# Designing an antibody interface against ThiS

The target is the thiamine biosynthesis protein ThiS: MTITCNGEAVSTTACSLADLLTARLGEPAPPGVAVAVNGEVLPRSVWAAPLLLEGDVVEIVTAVQGG

The starting antibody Fv is: VH: EVQLVESGGGLVKPGGSLRLSCAASGYDDDYYVLHWVRQAPGKGLEWIGYIYRERSLKHYNEKFKTRFTISVDKAKNSAYLQMNSLRAEDTAVYYCTRDNFDLISFDYWGQGTLVTVSS VL: DIQMTQSPSSLSASVGDRVTITCRASEDIFNYLAWYQQKPGKVPKLLIYDASNLQTGVPSRFSGTGSGTDYTLTISSLQPEDVATYFCQQNLFDDHTFGQGTKLEIK

Here is the predicted structure of the unmutated complex.
């Protein structure tokens, strides 16, 4: 499927945010990360659910750490 | 402050059905995930499933998904656990509980409601 | 399905003792581990989330450590009110598995 991730088109087989995060960041629920889908920030407890659909707009925000 | 109150427990015969209710107050339901957990007498805790009310997104422990259904009534700020084909081993106290948006841990628990499945 | 194994199943200790309870996951759970306290006749209460973070209102004598598959709950100086069953829970995978519990008694 094709989704938009942080403003860029992404072709992915991921069905869940956890799968997407594993592919991008190396683990399914990395600390200091917030995720929104279509403008809604989703609680981390639902990231493993198969909620991603064709054309979804995903925003992944990583907390700033010192340096 | 967040309060969760379970109701609808009671005595039911094997093969029967029962619907439990969880009334929630004191929090913004749009951002919270509500879970059902049970505890058989003298035993440990067992996770049943959740609902994310905002999307009506549900997920179940595979052990229960053919017999148990979670639903929500947004107007009443309530969630439900429909239990079908009940067995003696389903005898337990049933809790509804919430995970916090950022914790993915159960920070608020109801008082529980007892379900007894007996002939 | 993730298996969560607690040790010991029960223990008895004196007031003032340092108490440790361990929890082992069958796979890496990336610190998505919670600890709960259930006092006799009461509902469970969250103590520790994300393996090491103390929940608001929980006494500082409680602490959590660990990573990967091995996690530990510590009570630095046991108090009479700490008589309870303690449960760990993994919250990374979609089965949200609890350990079988550890019953703590005062000698």
């Amino acid at each position: 499927m094709t989704i938009t991730c942080n403003g860029e088109a992404v072709s992915t087989t991921a069905c869940s945010l956890a799968d997407l995060l594993t592919a991008r960041l190396g683990e399914p629920a990395p600390p200091g990360v917030a995720v929104a889908v279509n403008g809604e920030v989703l609680p981390r407890s639902v990231w493993a659910a198969p909620l991603l659909l064709e054309g979804d707009v995903v925003e992944i925000v990583t907390a700033v750490q010192g340096g | 402050e967040v309060q969760l109150v379970e109701s609808g427990g009671g005595l039911v015969k094997p093969g029967g059905s029962l619907r439990l209710s969880c009334a929630a107050s004191g929090y913004d339901d749009d951002y919270y995930v509500l879970h059902w957990v049970r505890q058989a007498p003298g035993k440990g805790l067992e996770w049943i499933g959740y609902i994310y009310r905002e999307r009506s997104l549900k997920h179940y422990n595979e052990k229960f998904k053919t017999r148990f259904t979670i639903s929500v009534d947004k107007a009443k700020n309530s969630a439900y656990l429909q239990m079908n084909s009940l067995r003696a081993e389903d005898t337990a106290v049933y809790y509804c509980t919430r995970d916090n948006f950022d914790l993915i841990s159960f920070d608020y628990w109801g008082q529980g409601t007892l379900v007894t499945v007996s002939s | 399905d993730i298996q969560m194994t607690q040790s010991p199943s029960s223990l008895s200790a004196s007031v003032g003792d340092r108490v440790t309870i361990t929890c082992r996951a069958s796979e890496d759970i990336f610190n998505y581990l919670a600890w709960y306290q259930q006092k006799p006749g009461k509902v469970p209460k969250l103590l520790i989330y994300d393996a090491s973070n103390l929940q608001t209102g929980v006494p500082s004598r409680f602490s959590g450590t660990g990573s990967g598959t091995d996690y530990t709950l510590t009570i630095s100086s046991l108090q009479p009110e700490d008589v309870a069953t303690y449960f760990c829970q993994q919250n990374l995978f979609d089965d949200h598995t609890f350990g079988q519990g550890t019953k703590l008694e005062i000698k």

The site centres on a short ThiS helix, Arg44 to Val46, and neighbouring loops carrying Pro28, Ala29 and Glu40 to Pro43. Antibody residues are marked VH or VL, unmarked residues belong to ThiS, and numbering is sequential along each chain. All structures and binding outcomes here are computed, and none has been tested experimentally.

## Around the helix and its flanking loops

What does VH K58T/D99E do? This mutant is predicted to boost binding over the starting design, and both mutations are kept. VH position 58 has no lasting target contact either way. In CDR-H3, VH Glu99 keeps the aspartate's hydrogen bond to Ser45, while VH Tyr50 and VL His96 form new ones to that serine. This richer network may explain the gain, though neither mutation is tested alone.

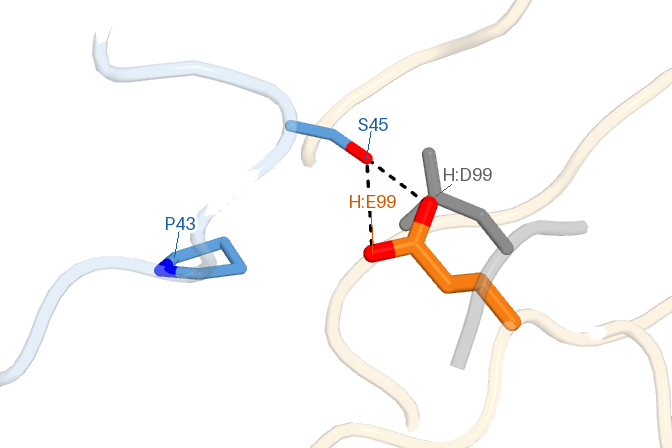
VH D99E beside Pro43 and Ser45, with the old side chain gray, the new one orange and target residues blue. Only one of the repeated predictions is pictured each time, with dashes for its possible hydrogen bonds; the discussion ignores those that don't recur across predictions.

How does VL Y32W/N91L compare with the best design so far? It is predicted to diminish binding. VL Trp32 still lies against Ala29 and Arg44 but lacks the tyrosine's hydrogen bond to the Ala29 backbone. In CDR-L3, VL Leu91 loses the asparagine's hydrogen bonds to Arg44.

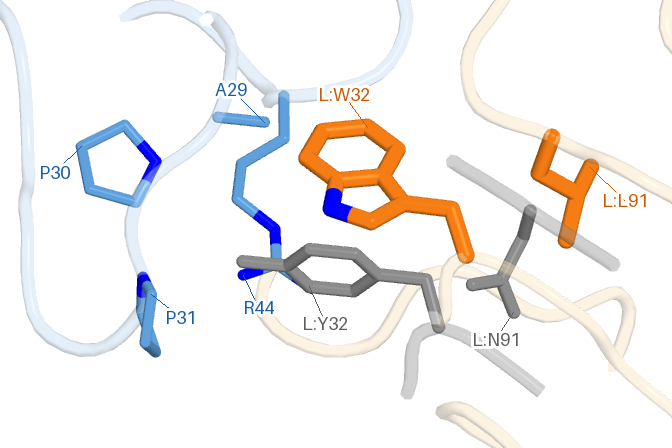
VL Y32W/N91L with Ala29, Pro30, Pro31 and Arg44.

What happens with VH Y50N/Y52I in CDR-H2? Predicted binding is greatly diminished, and no reliable complex emerges. VH Tyr50 hydrogen-bonds to the Ser45 backbone and VH Tyr52 to Glu40, and both rest against Val46. The smaller replacements probably cannot cover that surface.

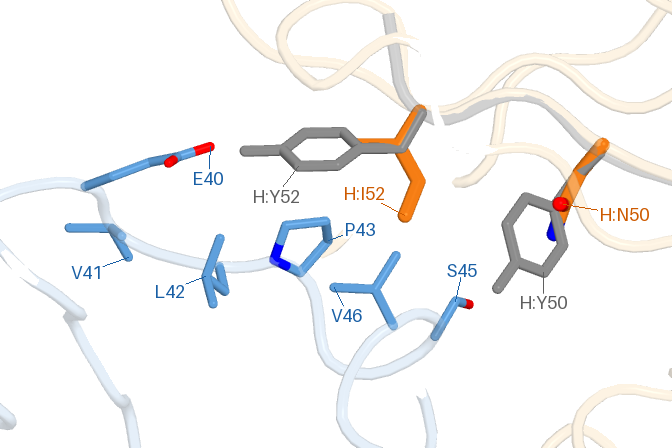
VH Y50N/Y52I laid onto the earlier pose, near Glu40 to Pro43, Ser45 and Val46.

And VL Y32W alone? Predicted binding is essentially unchanged, so tyrosine stays. This time tryptophan preserves the Ala29 backbone hydrogen bond as well as the contacts with Ala29 and Arg44. That points to VL N91L as the likely liability in the earlier pair, since leucine's side chain cannot accept a hydrogen bond from arginine.

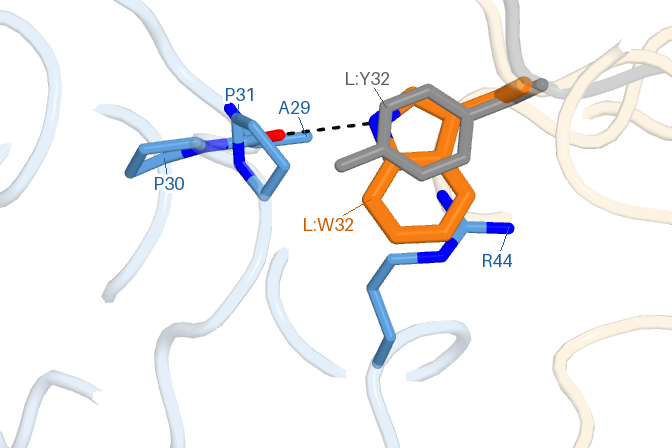
VL Y32W with Ala29, Pro30, Pro31 and Arg44.

How does VH Y52D/E99A fare? The mutant is predicted to diminish binding sharply and has no dependable docked structure. VH Asp52 would put a negative charge near Glu40 in place of a hydrogen-bonding ring, and the VH Ala99 side chain cannot bond to Ser45. Either could be responsible.

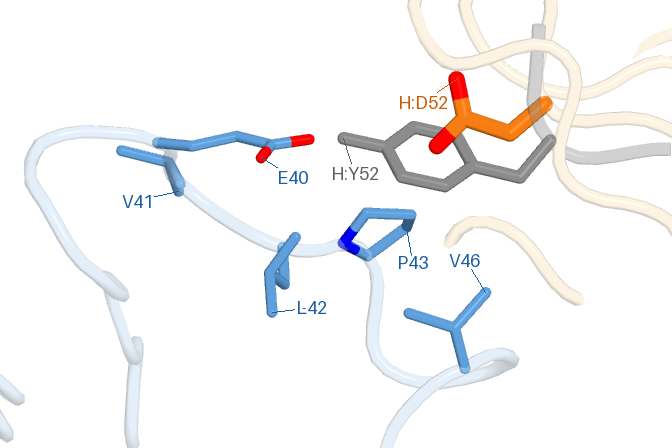
VH Y52D laid onto the earlier pose, near Glu40 to Pro43 and Val46.

What if VL Y32G removes that CDR-L1 side chain? Binding is predicted to hold steady, and glycine is not adopted. The position's contacts with Ala29 and Arg44 vanish, as does the VL His96 bond to Ser45, but VL Phe30 meets Glu27 and VL Leu92 meets Pro28. The ring seems dispensable, perhaps because its neighbours compensate.

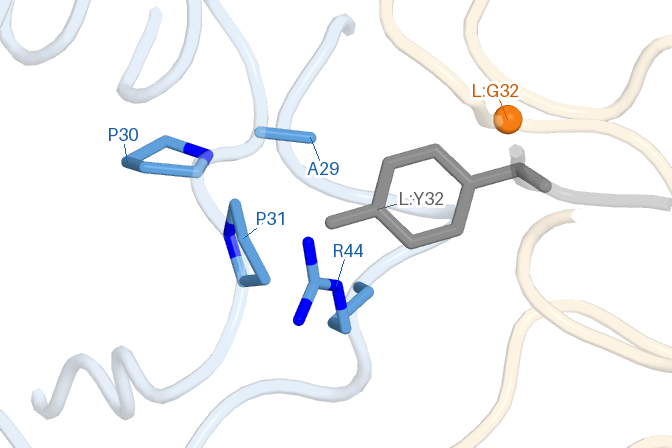
VL Y32G with Ala29, Pro30, Pro31 and Arg44.

What does VH I104N change in CDR-H3? It is predicted to boost binding and joins the best design so far. The isoleucine only leans against Arg44, whereas asparagine keeps that contact and adds a hydrogen bond. A small polar amide appears to suit this charged neighbour better than a hydrocarbon.

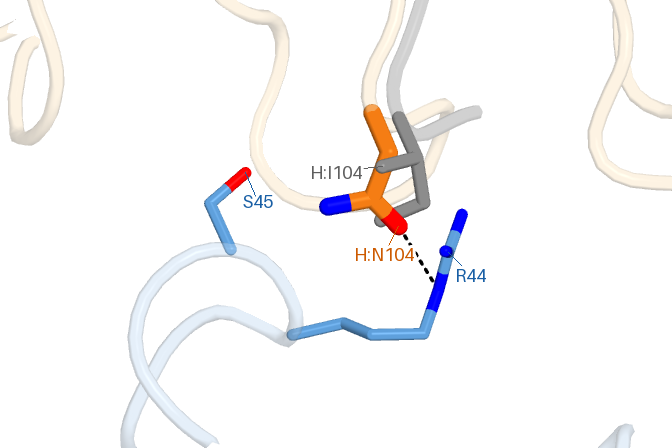
VH I104N beside Arg44 and Ser45.

What comes of adding a hydroxyl with VL F93Y? The prediction is diminished binding. Phenylalanine touches Ala18, Pro28, Ala29 and Ala48, while tyrosine retains only Pro28. VH Tyr31 gains contact with Glu40, but VH Asn104 loses its Arg44 hydrogen bond. In this setting, the hydroxyl may unsettle the ring's fit in a nonpolar patch.

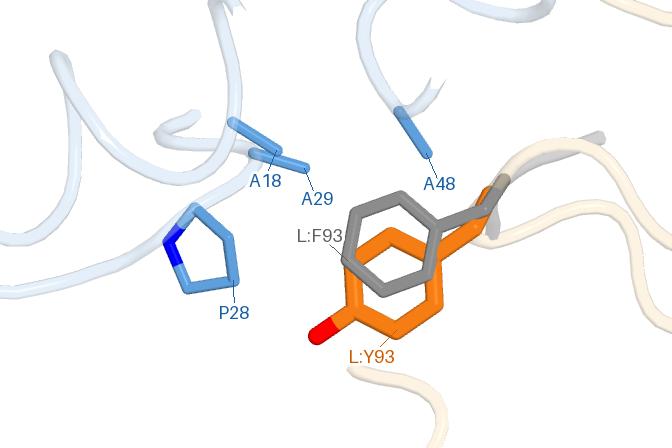
VL F93Y among Ala18, Pro28, Ala29 and Ala48.

## Along the Glu40 loop

What does reversing a charge with VH E54K do? Predicted binding stays about level, so the mutation is left behind. The glutamate only grazes Glu40; lysine rests against it without forming a salt bridge, and VH Arg55 touches Leu42. Charge at this CDR-H2 position seems to matter little.

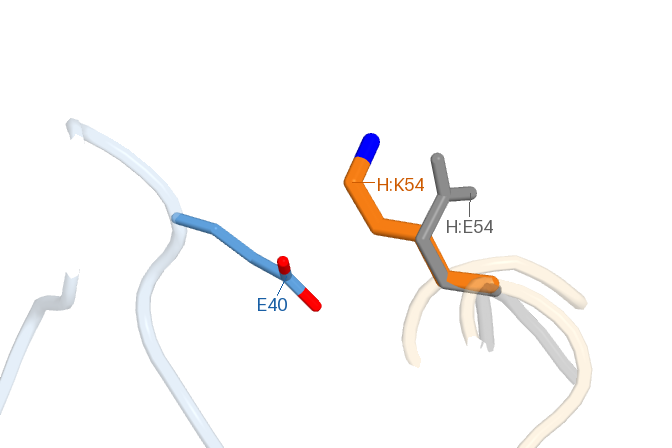
VH E54K beside Glu40.

And VH R55I next door? It is predicted to diminish binding severely. Arginine's salt bridge to Glu40 disappears, and isoleucine merely brushes Glu40 and Leu42. VH Glu54 now sits close to Glu40, acid against acid, and VL Asn91 loses a hydrogen bond to Arg44. The long, positive side chain probably both anchors this loop and offsets nearby negative charge.

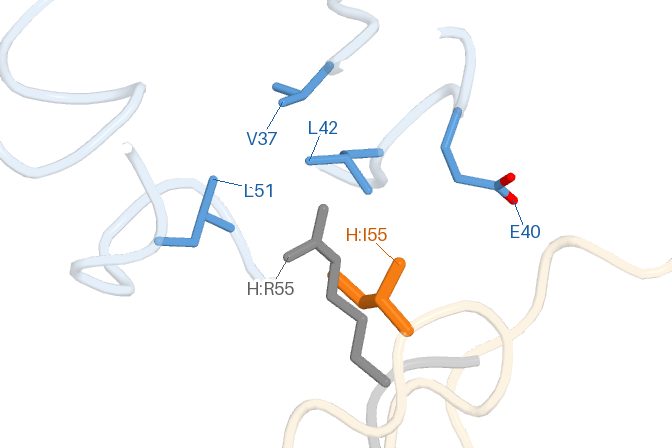
VH R55I with Val37, Glu40, Leu42 and Leu51.

What about VH F101H together with VL F93Y? The pair is predicted to boost binding, and both mutations carry forward. VH His101 keeps Val41 and Pro43 but releases Leu42, while VL Tyr93 touches Pro28 and Ala29, giving up Ala18 and Ala48.

Nearby contacts rearrange: VH Tyr32 reaches Glu40 and Leu42, VH Val33 reaches Val46, and VH Tyr52 leaves Pro43 and Val46. VH Arg55 now forms its salt bridge with Asp56. Since VL F93Y alone diminishes predicted binding, the gain likely comes from the smaller, more polar histidine or from the combination.

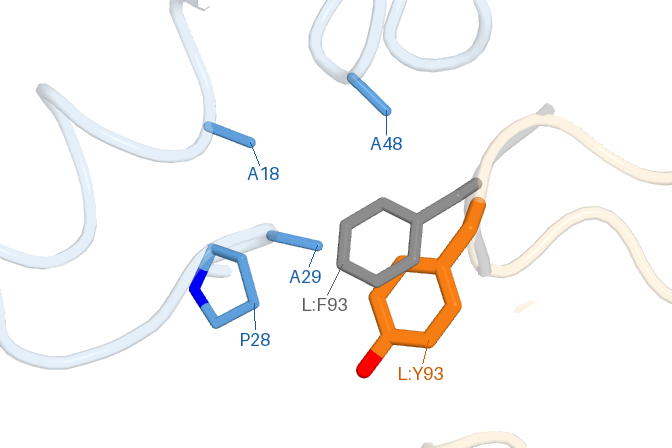
VL F93Y with Ala18, Pro28, Ala29 and Ala48.

## CDR-H1 and the wider interface

What follows from VH D29I? Predicted binding is heavily diminished. Neither side chain touches ThiS consistently, so direct contacts do not explain this. VH Tyr32 leaves Glu40 and Leu42, VH Val33 leaves Val46, and VH Arg55 reaches Val37, suggesting an indirect effect on loop shape or docking.

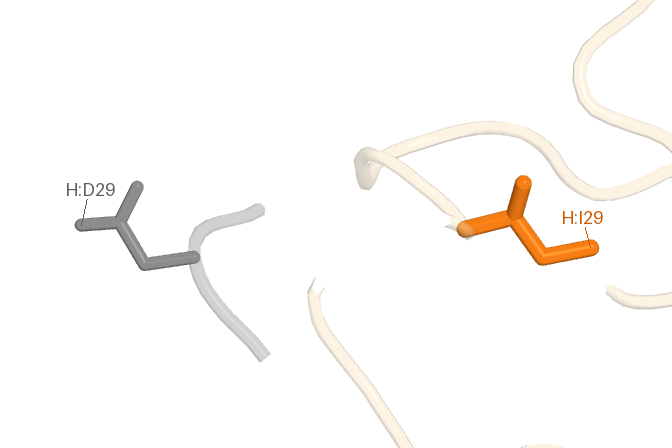
VH D29I, with the old binder laid onto the new pose and no target residue near enough to draw.

How does VH V33A/VL Y32R perform? This mutant is predicted to diminish binding drastically, with no trustworthy binding mode. Alanine would shrink the VH Val33 surface that meets Pro43 and Val46, while VL Arg32 would bring positive charge toward Arg44. Earlier tolerance of tryptophan and glycine at VL position 32 need not extend to a charge, but the two effects cannot be separated.

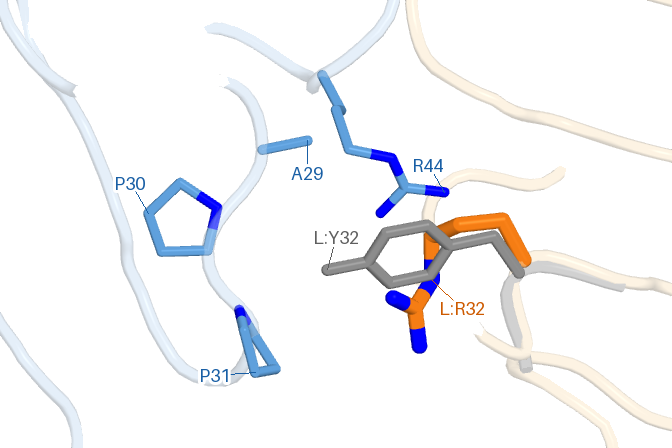
VL Y32R laid onto the earlier pose, near Ala29, Pro30, Pro31 and Arg44.

What is the effect of VH Y32W/Y52N? A large drop in binding is predicted, and the placement becomes uncertain. Tryptophan adds bulk where VH Tyr32 meets Glu40 and Leu42. Asparagine removes the VH Tyr52 ring, which bonds to Glu40 and touches Leu42 and Leu51. Every replacement of VH Tyr52 has fared badly, though always alongside another mutation.

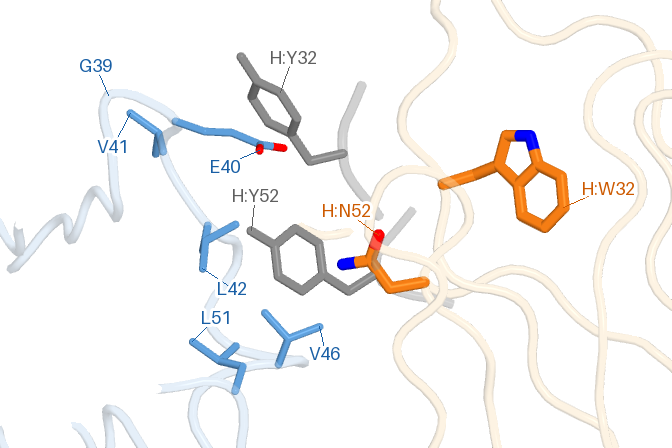
VH Y32W/Y52N with Gly39 to Leu42, Val46 and Leu51.

Where does VH D30E/R55F lead? It is predicted to diminish binding steeply, leaving no convincing complex. VH Asp30 only skims Val41, but VH Arg55 pairs with Asp56, bonds to the Leu51 backbone and touches Leu53. Phenylalanine can supply neither polar interaction. The earlier isoleucine result makes arginine's loss the likelier cause.

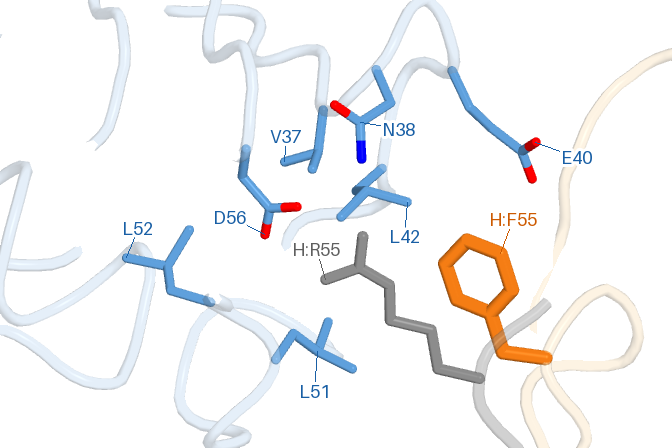
VH R55F with Val37, Asn38, Glu40, Leu42, Leu51, Leu52 and Asp56.

How does VH N104E/VL N91Q turn out? Predicted binding is strongly diminished. VH Glu104 gains a salt bridge to Arg44 but loses the asparagine's bond to its backbone. VL Gln91 loses steady contact with Arg44, perhaps being too long, and VH Tyr32 leaves Glu40 and Leu42. The salt bridge apparently cannot make up for these losses.

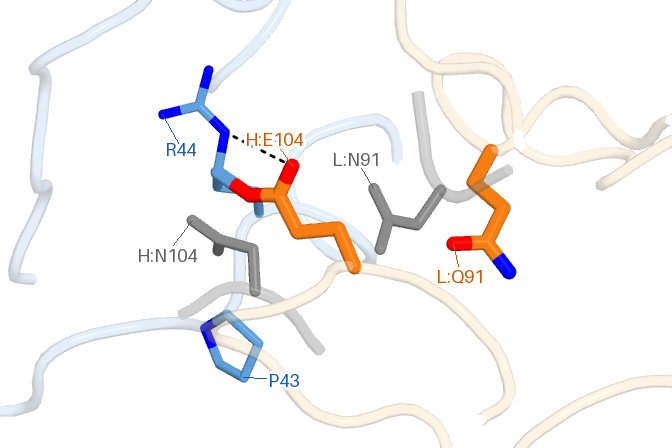
VH N104E/VL N91Q beside Pro43 and Arg44.

What about VH Y32H/VL Y93D? This combination is predicted to diminish binding greatly. VH His32 keeps Glu40 but loses Leu42, and VL Asp93 no longer touches Pro28 or Ala29. The bonds from VH Tyr52 to Glu40 and from VH Glu99 to the Ser45 backbone also go. Smaller, more polar side chains probably cover these nonpolar spots poorly, though neither mutation is isolated.

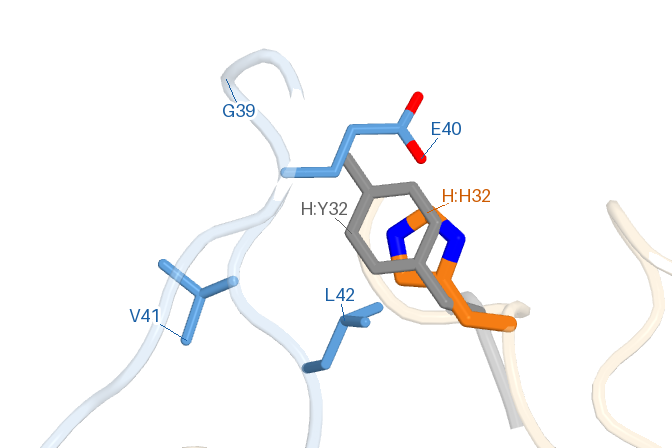
VH Y32H with Gly39, Glu40, Val41 and Leu42.

## What ThiS wants from a binder

The best design overall carries VH K58T/D99E/F101H/I104N and VL F93Y. It is predicted to bind far better than the start, with moderate confidence in the modelled interface.

Its sequence is: VH: EVQLVESGGGLVKPGGSLRLSCAASGYDDDYYVLHWVRQAPGKGLEWIGYIYRERSLTHYNEKFKTRFTISVDKAKNSAYLQMNSLRAEDTAVYYCTRENHDLNSFDYWGQGTLVTVSS VL: DIQMTQSPSSLSASVGDRVTITCRASEDIFNYLAWYQQKPGKVPKLLIYDASNLQTGVPSRFSGTGSGTDYTLTISSLQPEDVATYFCQQNLYDDHTFGQGTKLEIK

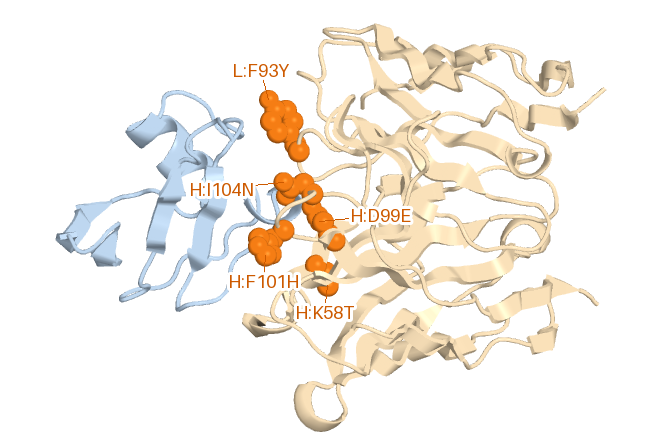
The final complex, with ThiS pale blue, the antibody pale orange and side chains that differ from the start as orange spheres.

The predictions favor hydrogen-bonding partners around the helix: short, neutral asparagines at VH 104 and VL 91 for Arg44, and VH Glu99, VH Tyr50 and VL His96 for Ser45. On the acidic flank, they favor VH Arg55, which can reach Glu40 or Asp56.

The nonpolar surface appears best served by VH Tyr32 and VH Tyr52 over Leu42, VH Val33 against Pro43 and Val46, and an aromatic ring at VL 93 against Pro28. Tyrosine there is favored only alongside VH His101, which meets Val41 and Pro43.

VH 54 tolerates either charge, and VL 32 tolerates tryptophan or glycine. The predictions argue against hydrophobic replacements for VH Arg55 or VL Asn91 and, less directly, against shrinking the CDR-H2 tyrosines. They also warn against isoleucine at VH 29, even though that position makes no steady contact with ThiS.